The target is a DUF600 domain-containing protein from Pedobacter.

Target sequence: MNKEQFEEETQNIFTRMVELAFEFVNRNTVDIDGIYIFVSLENGYFFNVYYKVNGHYTEINNINKYAEEQFDLSMDRMFDMLDLGTEDAEALKEVFEKYDEEVPKSVKLYYHPKTESFEAKLGYDALFTGDAEKTAGSVFDDWLNELSEK

Starting binder sequence: MFEDFDLEDLLGGEDSPELEEVMRRNPGFAAKFAEFIKKNRDRMSRENIRYLLRQLFDNYKAQQ

Structure prediction before any mutation:
Amino acid sequence: MNKEQFEEETQNIFTRMVELAFEFVNRNTVDIDGIYIFVSLENGYFFNVYYKVNGHYTEINNINKYAEEQFDLSMDRMFDMLDLGTEDAEALKEVFEKYDEEVPKSVKLYYHPKTESFEAKLGYDALFTGDAEKTAGSVFDDWLNELSEK
Amino acid sequence: MFEDFDLEDLLGGEDSPELEEVMRRNPGFAAKFAEFIKKNRDRMSRENIRYLLRQLFDNYKAQQ
Repeated sequence: MNKEQFEEETQNIFTRMVELAFEFVNRNTVDIDGIYIFVSLENGYFFNVYYKVNGHYTEINNINKYAEEQFDLSMDRMFDMLDLGTEDAEALKEVFEKYDEEVPKSVKLYYHPKTESFEAKLGYDALFTGDAEKTAGSVFDDWLNELSEK
Repeated sequence: MFEDFDLEDLLGGEDSPELEEVMRRNPGFAAKFAEFIKKNRDRMSRENIRYLLRQLFDNYKAQQ
């Protein structure tokens, strides 16, 4: 009974996160091959995004290198996306807590605009707690290499 | 217009003089930086804030 509501509310938040990142690139389906969202709920909130642009996995700051469309990378737009994404991460944790579900340490969202395919991967193992050389940011940096498969 | 965080400590020292100059010359930029810190200081670790502010500052420099 409550499991169906839990799944609906989590999916709604995942959809908001993807829509946030997709709107940032003007819902472009020509240059944008993929949207990859990393959320850490481990030791505070962290939200960030990679894009695959004309075959190249890249950080937000570099999408105009590979895209034909030149996106608005102004500070206001970047602040707003990261701020709203962090609010969505907070809301996500609240949904898990509301339904007494184990809160994941991390969430990775994979969206491909051209095929409209979506996948979410939840991780429950600590990624950086207890490791002085790791942070949510460094785990996010490492993920770019993993996405590119080489 | 300083927040609860030491800017030099937050960004690792190297970019602090450059960041301070940019903030001095660009009140809008400074206001956005301060707003981001204020909104996130209770929900993010210092390391998370540092990463995101570095990302934002690097992007700002690239757009100049």

All structures and all changes in binding described here were computed, not measured.

## Trial 1: positions 32, 43 and 59

Three replacements were made together in the binder: methionine in place of Lys32 (helix 3), serine in place of Arg43 (the loop before helix 4) and glutamate in place of Asn59 (helix 4). Predicted binding was much weaker, so the starting design remained the incumbent. Lys32 had formed a salt bridge with the target's Asp76, and Arg43 had formed salt bridges with its Asp83 and Glu90. Asn59 had hydrogen-bonded to the backbone of the target's Leu73. The variant's pose was too uncertain to show what replaced these contacts. A likely reason for the loss is that two positive charges facing an acidic surface were removed.

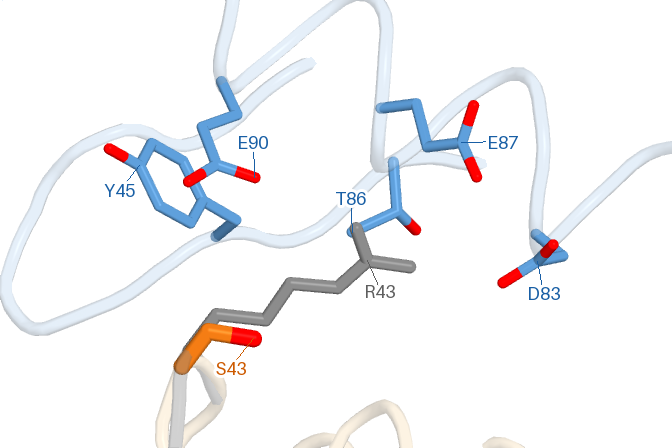
Serine in place of Arg43 (new side chain orange, old one gray), laid onto the earlier design's pose, with the target's Tyr45, Asp83, Thr86, Glu87 and Glu90 in blue. In every panel, a dashed line is a polar contact in that particular model; the description keeps to bonds found in a majority of the models.

## Trial 2: positions 43, 60 and 63

The next replacements were glutamine in place of Arg43, phenylalanine in place of Tyr60 and asparagine in place of Gln63, the last two in helix 4. The variant underperformed the incumbent in silico and was set aside. Gln43 kept the backbone-to-backbone hydrogen bond with the target's Tyr45, but lost both salt bridges and the packing against Thr86. Phe60 touched the target's Met75 as slightly as Tyr60 had, while Asn63 packed a little more fully on Leu73. The lost charge at position 43 is the likeliest reason, though the three changes were not separated.

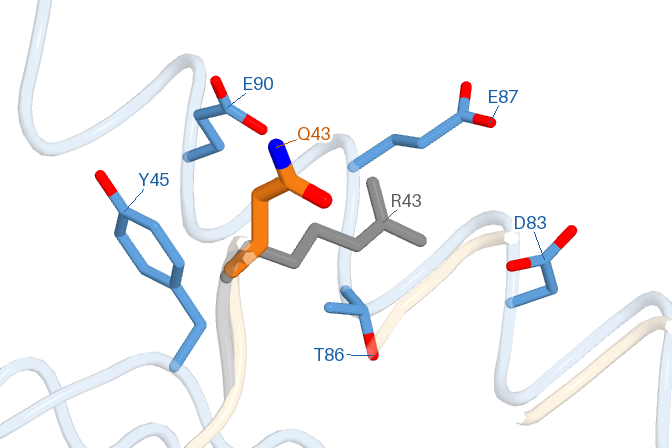
Glutamine in place of Arg43, near the target's Tyr45, Asp83, Thr86, Glu87 and Glu90.

## Trial 3: positions 48 and 56

Leucine in place of Asn48 and methionine in place of Leu56, both in helix 4, came next. Together they were predicted to be strongly damaging, and the incumbent stayed. Asn48 had hydrogen-bonded to the backbone of the target's Tyr45 and packed against Phe46; Leu56 had sat against Met78, Phe79 and Leu82. The new pose was not reliable enough to compare. Leucine cannot make a side-chain hydrogen bond, which may have contributed, but the share of each replacement is unknown.

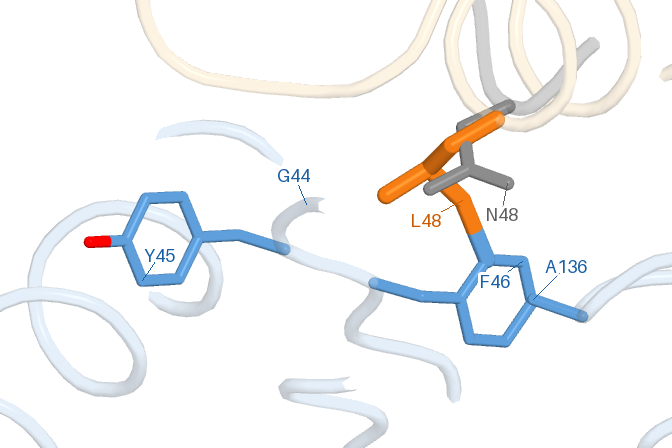
Leucine in place of Asn48, near the target's Gly44, Tyr45, Phe46 and Ala136.

## Trial 4: positions 32 and 38

Here arginine took the place of both Lys32 and Lys38 in helix 3. Predicted binding was stronger, and this variant became the new incumbent. Arg32 kept the salt bridge with the target's Asp76 and its packing on Phe79, and added a salt bridge with Asp80. Position 38 had no steady contact before or after. Nearby, Asn40 gained a hydrogen bond to Asp83, while Arg43 lost its salt bridge with that residue. The extra charge pairing at position 32 plausibly helped, although the two replacements were not tested apart.

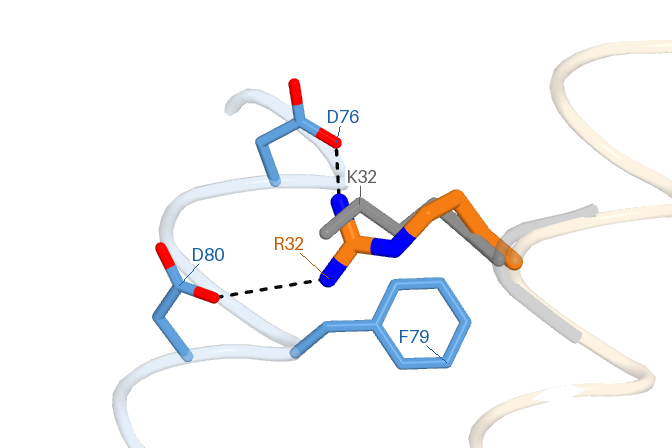
Arginine in place of Lys32, near the target's Asp76, Phe79 and Asp80.

## Trial 5: positions 29, 43 and 58

The replacements were asparagine in place of Phe29 (helix 3), tyrosine in place of Arg43 and glutamine in place of Asp58 (helix 4). The set was predicted to be highly deleterious, and the incumbent held. Asn29 still lay against the target's Met75, and position 58 still only grazed Asn61. Tyr43 kept its backbone hydrogen bond with Tyr45, but lost the salt bridge with Glu90 and the packing on Thr86. A polar asparagine is probably a poorer partner for methionine than phenylalanine is; the loss at position 43 may have added to the damage.

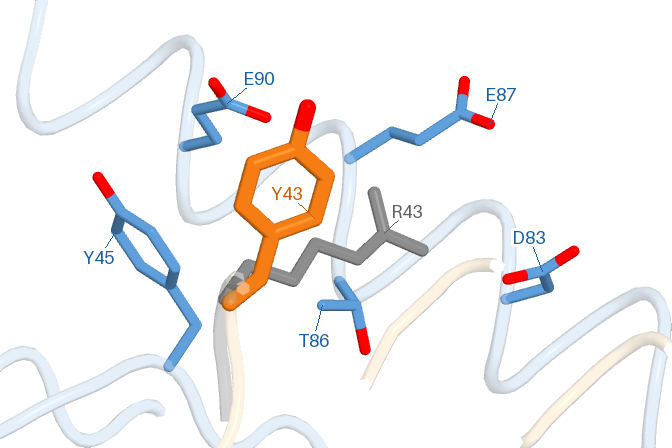
Tyrosine in place of Arg43, near the target's Tyr45, Asp83, Thr86, Glu87 and Glu90.

## Trial 6: positions 33 and 43

Leucine replaced Phe33 in helix 3, and phenylalanine replaced Arg43. In silico the pair underperformed the incumbent, which was kept. Leu33 still packed against the target's Phe79, as Phe33 had. Phe43 lay against Tyr45 and Glu90 and preserved the backbone hydrogen bond, but the salt bridge with Glu90 was gone. An uncharged ring beside an acidic residue may explain the drop, with some doubt left by the change at position 33.

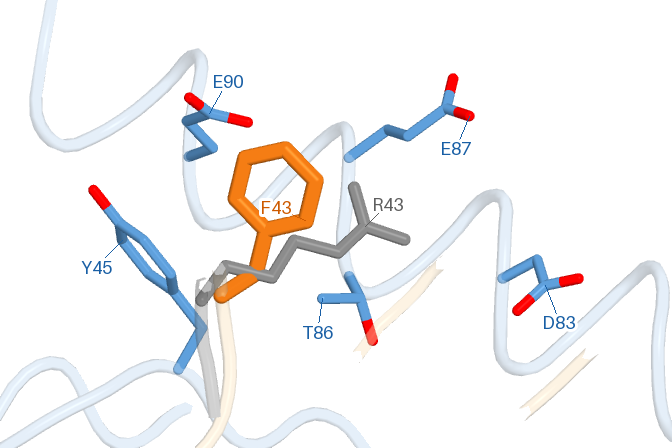
Phenylalanine in place of Arg43, near the target's Tyr45, Asp83, Thr86, Glu87 and Glu90.

## Trial 7: positions 36 and 43

Tryptophan was placed at two positions, replacing Phe36 in helix 3 and Arg43 in the loop. Weaker binding was predicted, and the incumbent did not change. Trp36 kept its packing on the target's Phe79 and Asp83 and even gained a hydrogen bond to Asp83. Trp43, however, lost the salt bridge with Glu90 and the backbone hydrogen bond with Tyr45. Leu52 and Leu56 of the binder also lost some of their packing, on Phe46 and Leu82 respectively. The bulk of two tryptophans may have shifted the fit.

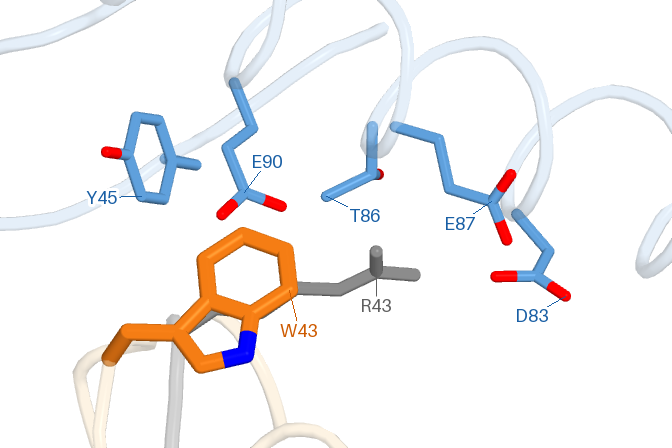
Tryptophan in place of Arg43, near the target's Tyr45, Asp83, Thr86, Glu87 and Glu90.

## Trial 8: positions 36 and 60

Tyrosine in place of Phe36 was combined with arginine in place of Tyr60. The combination was predicted to be severely damaging, and the incumbent remained. Both new side chains touched the same target residues as before: Phe79 and Asp83 for Tyr36, Met75 for Arg60. Again Leu52 lost its packing on Phe46, and Leu56 lost its packing on Leu82. Placing more polar groups against a largely hydrophobic patch may be the cause, but the contacts do not account for so large a fall.

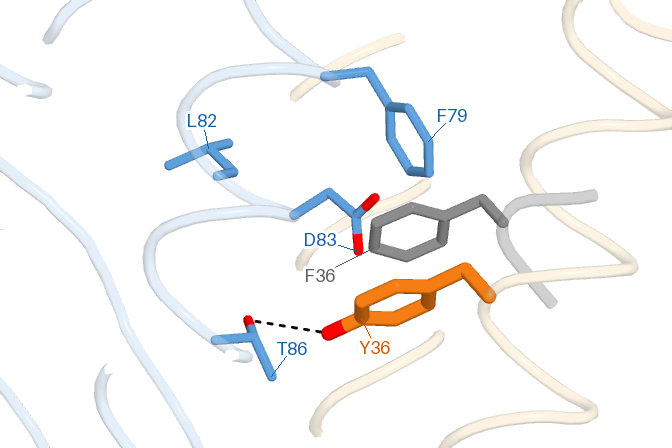
Tyrosine in place of Phe36, near the target's Phe79, Leu82, Asp83 and Thr86.

## Trial 9: positions 51 and 59

Threonine replaced both Tyr51 and Asn59 in helix 4. Predicted binding was weaker, leaving the incumbent in place. Tyr51 had packed on the target's Phe46, Gly137, Phe140 and Asp141 and hydrogen-bonded to Asp141; Thr51 kept only the contact with Phe46. Thr59 gained packing on Leu73 but lost the hydrogen bond to that residue's backbone. Threonine is probably too small to fill the space of a tyrosine, though both positions lost contacts.

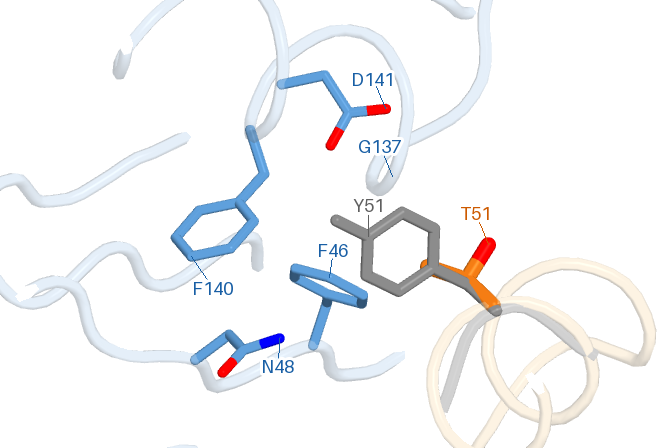
Threonine in place of Tyr51, near the target's Phe46, Asn48, Gly137, Phe140 and Asp141.

## Trial 10: positions 40, 43 and 60

Tryptophan replaced Asn40 near the end of helix 3, lysine replaced Arg43, and phenylalanine replaced Tyr60. This trio outperformed the incumbent in silico and took its place. Trp40 kept the hydrogen bond to the target's Asp83 and added packing on Thr86 and Glu87. Lys43 retained the salt bridge with Glu90 and the backbone hydrogen bond with Tyr45, while Phe60 still packed on Met75. The larger contact surface of tryptophan is a reasonable explanation, but no single replacement can be credited.

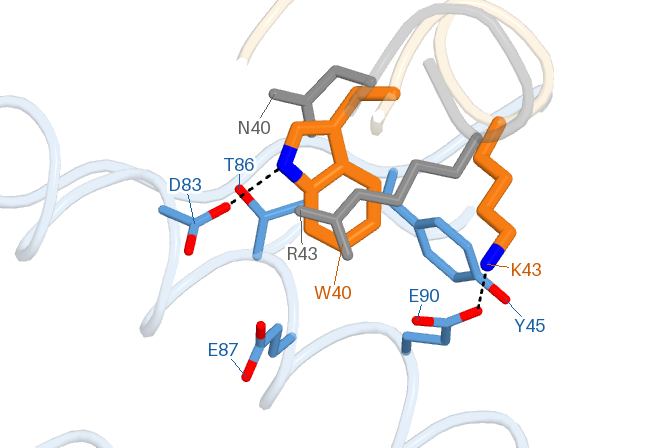
Tryptophan in place of Asn40 and lysine in place of Arg43, near the target's Tyr45, Asp83, Thr86, Glu87 and Glu90.

## Trial 11: positions 29 and 55

Methionine went in for Phe29, and leucine for Gln55 in helix 4. The pair was predicted to be deleterious, so the incumbent was retained. Met29 still packed on the target's Met75 but no longer on Phe79. Leu55 kept its backbone hydrogen bond to Asn61 but lost the side-chain hydrogen bond to Asn48. Leucine cannot replace that polar contact, which may be part of the reason.

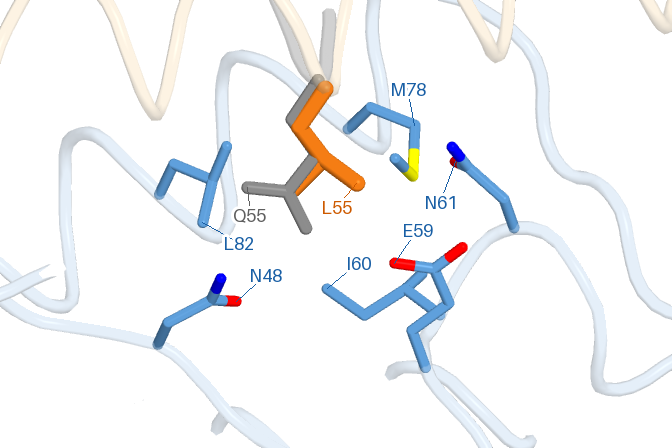
Leucine in place of Gln55, near the target's Asn48, Glu59, Ile60, Asn61, Met78 and Leu82.

## Trial 12: positions 33 and 52

This time methionine replaced Phe33, and glutamine replaced Leu52 in helix 4. The change was predicted to be advantageous, and the variant became the new incumbent. Met33 kept the packing on the target's Phe79. Gln52 still packed on Phe46 and Leu82, and added hydrogen bonds to Asn48 and to the backbone of Phe47. Glutamine's ability to form hydrogen bonds probably helped, although the effect of methionine was not isolated.

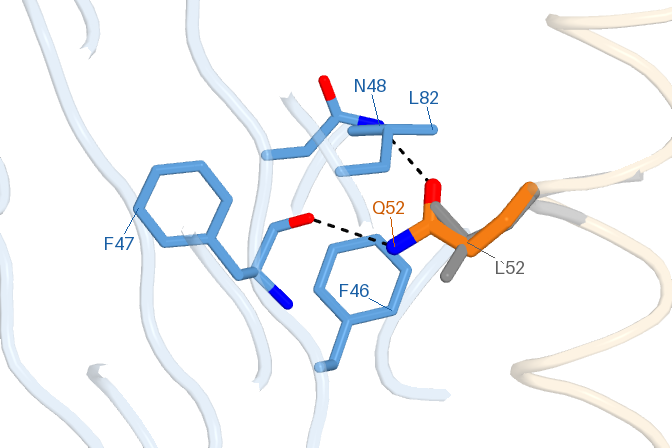
Glutamine in place of Leu52, near the target's Phe46, Phe47, Asn48 and Leu82.

## Trial 13: positions 59 and 63

Phenylalanine in place of Asn59 was paired with asparagine in place of Gln63. Computed binding came out weaker, and the incumbent stood. Phe59 packed on the target's Asn61, Leu73 and Met78, but the hydrogen bond to the backbone of Leu73 disappeared. Asn63 lost its steady contact with Leu73. The added hydrophobic surface apparently did not make up for the lost polar contact.

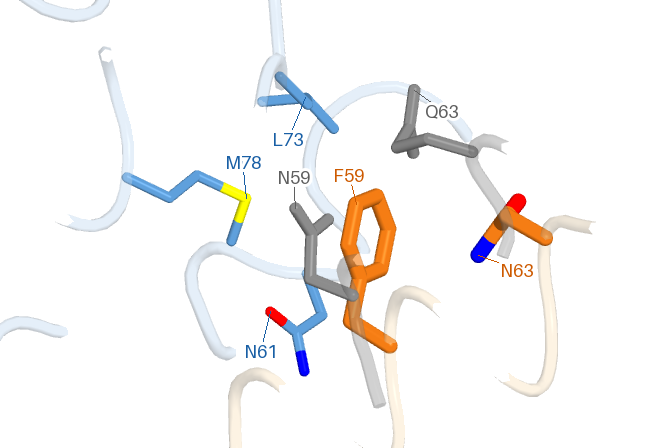
Phenylalanine in place of Asn59 and asparagine in place of Gln63, near the target's Asn61, Leu73 and Met78.

## Trial 14: positions 10 and 55

Isoleucine replaced Leu10 in helix 1, and glutamate replaced Gln55. The two were predicted to be neutral together, and the incumbent was kept. Position 10 had no steady contact with the target in either version. Glu55 kept the hydrogen bond to the target's Asn48, lost the backbone hydrogen bond to Asn61 and came close to Glu59, which carries the same charge. Keeping the bond to Asn48 may have offset those costs.

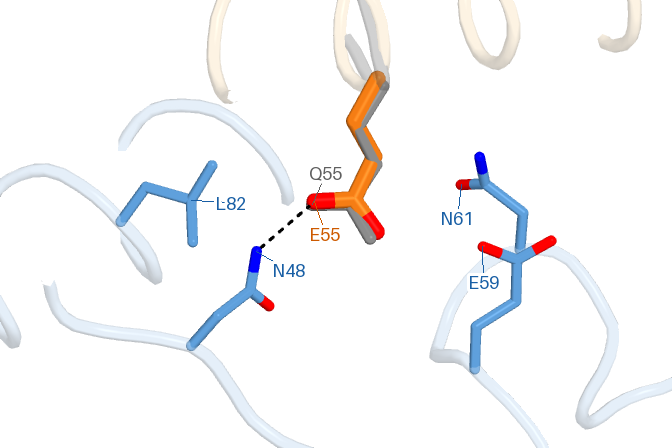
Glutamate in place of Gln55, near the target's Asn48, Glu59, Asn61 and Leu82.

## Trial 15: positions 36 and 58

Proline was introduced in place of Phe36, with glutamine in place of Asp58. Predicted binding was far weaker, and the incumbent stayed. Pro36 kept contact with the target's Phe79 but not Leu82, while Gln58 gained a hydrogen bond to Asn61. Elsewhere in helix 3, Arg32 lost its salt bridge with Asp80 and its packing on Phe79. Proline tends to disrupt helices, which is the likely reason for the wider losses.

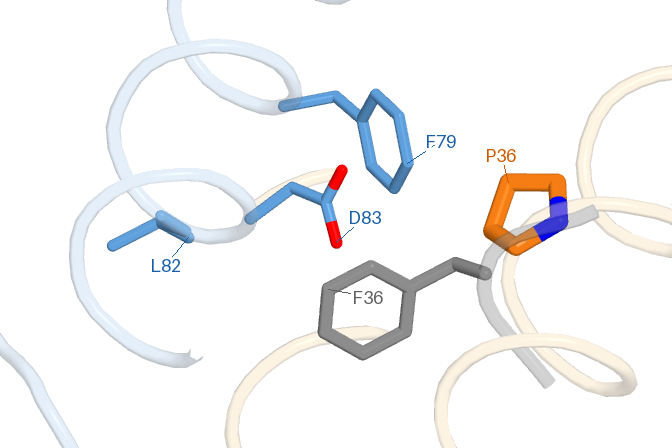
Proline in place of Phe36, near the target's Phe79, Leu82 and Asp83.

## Trial 16: positions 28, 50 and 63

The replacements were arginine in place of Gly28 in helix 3, lysine in place of Arg50 in helix 4 and asparagine in place of Gln63. They were predicted to be tolerated, with no real change, and the incumbent was not replaced. Arg28 gained packing on the target's Met75 and a salt bridge with Asp76. Position 50 had no steady contact either way, and Asn63 still packed on Leu73. The contacts do not show why the new salt bridge brought no gain; Arg32 already paired with Asp76, so it may have been redundant.

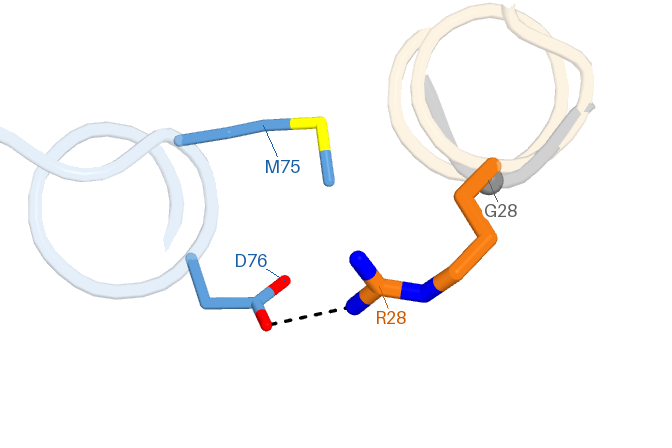
Arginine in place of Gly28, near the target's Met75 and Asp76.

## Trial 17: positions 29 and 33

Asparagine replaced Phe29, and valine replaced Met33. The result was predicted to be strongly deleterious, and the incumbent remained. Asn29 held on to the target's Met75 but lost Phe79; Val33 still packed on Phe79. Arg32, between them, lost its salt bridge with Asp76. Two smaller side chains, one of them polar, probably covered this hydrophobic patch poorly.

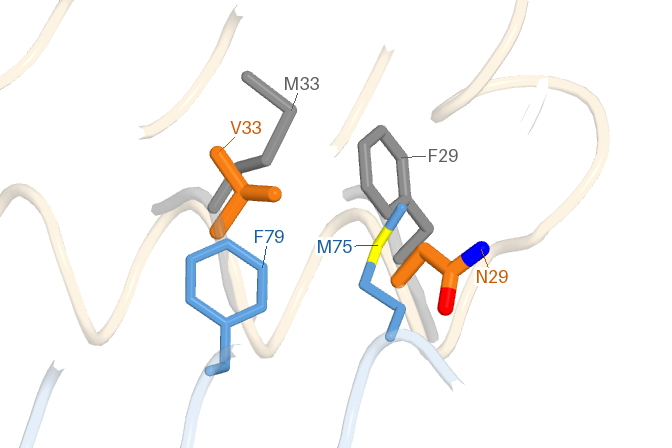
Asparagine in place of Phe29 and valine in place of Met33, near the target's Met75 and Phe79.

## Trial 18: positions 48, 51 and 56

In helix 4, aspartate replaced Asn48, methionine replaced Tyr51, and glycine replaced Leu56. The variant underperformed in silico, and the incumbent was kept. Asp48 exchanged its hydrogen bond to the backbone of the target's Tyr45 for new ones to Thr135 and the backbone of Gly137. Met51 lost the hydrogen bond to Asp141, and Gly56 only brushed Met78 and Phe79. Having almost no side chain, glycine probably left a gap, but its share of the loss was not isolated.

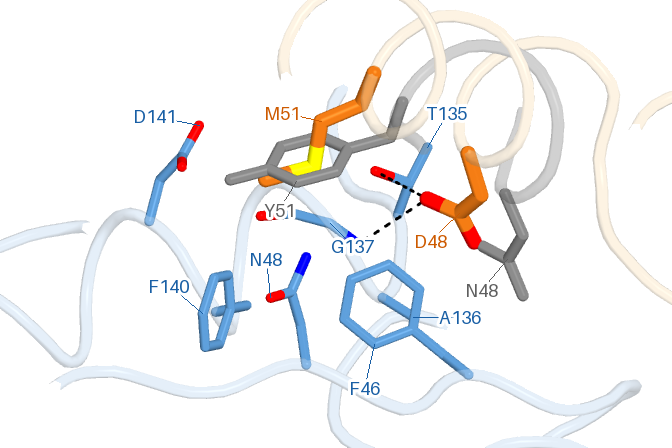
Methionine in place of Tyr51 and aspartate in place of Asn48, near the target's Phe46, Asn48, Thr135, Ala136, Gly137, Phe140 and Asp141.

## Trial 19: positions 43 and 48

Glutamate replaced Lys43, and serine replaced Asn48. Little difference from the incumbent was predicted, and the incumbent stayed. Glu43 swapped a salt bridge with the target's Glu90 for a nearby like charge, yet kept the backbone hydrogen bond with Tyr45. Ser48 lost its hydrogen bond to the backbone of Tyr45 and made only slight contact. The contacts would suggest a loss, so they do not explain this result.

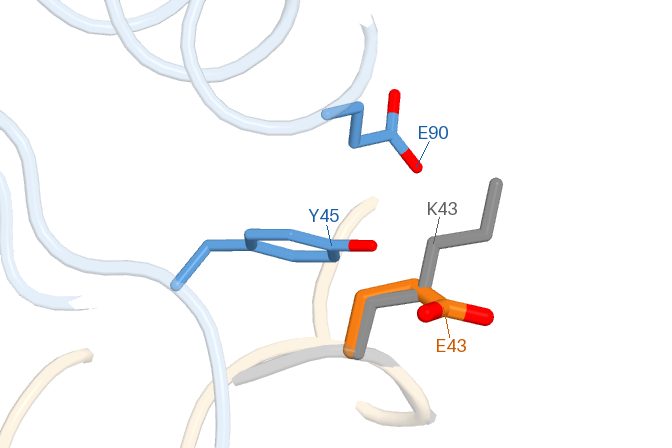
Glutamate in place of Lys43, near the target's Tyr45 and Glu90.

## The overall best

The best design was the variant from trial 12, with predicted binding far stronger than that of the start. It carried arginine at 32 and 38, methionine at 33, tryptophan at 40, lysine at 43, glutamine at 52 and phenylalanine at 60.

Final binder sequence: MFEDFDLEDLLGGEDSPELEEVMRRNPGFAARMAEFIRKWRDKMSRENIRYQLRQLFDNFKAQQ

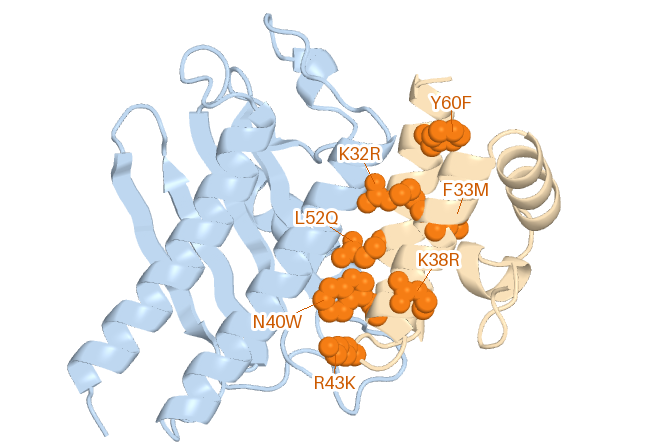
The whole final complex, with the target in pale blue, the binder in pale orange and the side chains that differ from the start as orange spheres.

## What this target wants from a binder

The predictions favored a helix 3 that covers the target's Met75, Phe79 and Leu82 with hydrophobic side chains while reaching its acidic neighbors. Phenylalanine served best at 29 and 36, and every set that altered either one was predicted to be weaker. Position 33 accepted methionine in a stronger design. Arginine suited 32, facing Asp76 and Asp80, and tryptophan suited 40, beside Asp83, Thr86 and Glu87.

In helix 4, the predictions favored tyrosine at 51, against Phe46 and Phe140; leucine at 56, against Met78, Phe79 and Leu82; and asparagine at 59, bonded to the backbone of Leu73. Glutamine worked at 52, where it could both pack and hydrogen-bond.

Some positions were less clear. At 43, lysine appeared in a stronger design, and uncharged replacements appeared only in weaker ones, yet glutamate was tolerated alongside serine at 48. A positive charge there is therefore a preference, not a firm requirement. That same trial suggests that the hydrogen bond from Asn48 is not essential, and position 55 tolerated glutamate.

What the predictions advise against is proline within helix 3, polar or small side chains at 29, and shrinking 51 or 56. Because nearly all replacements were tested in groups, these remain leanings rather than proven rules for single positions.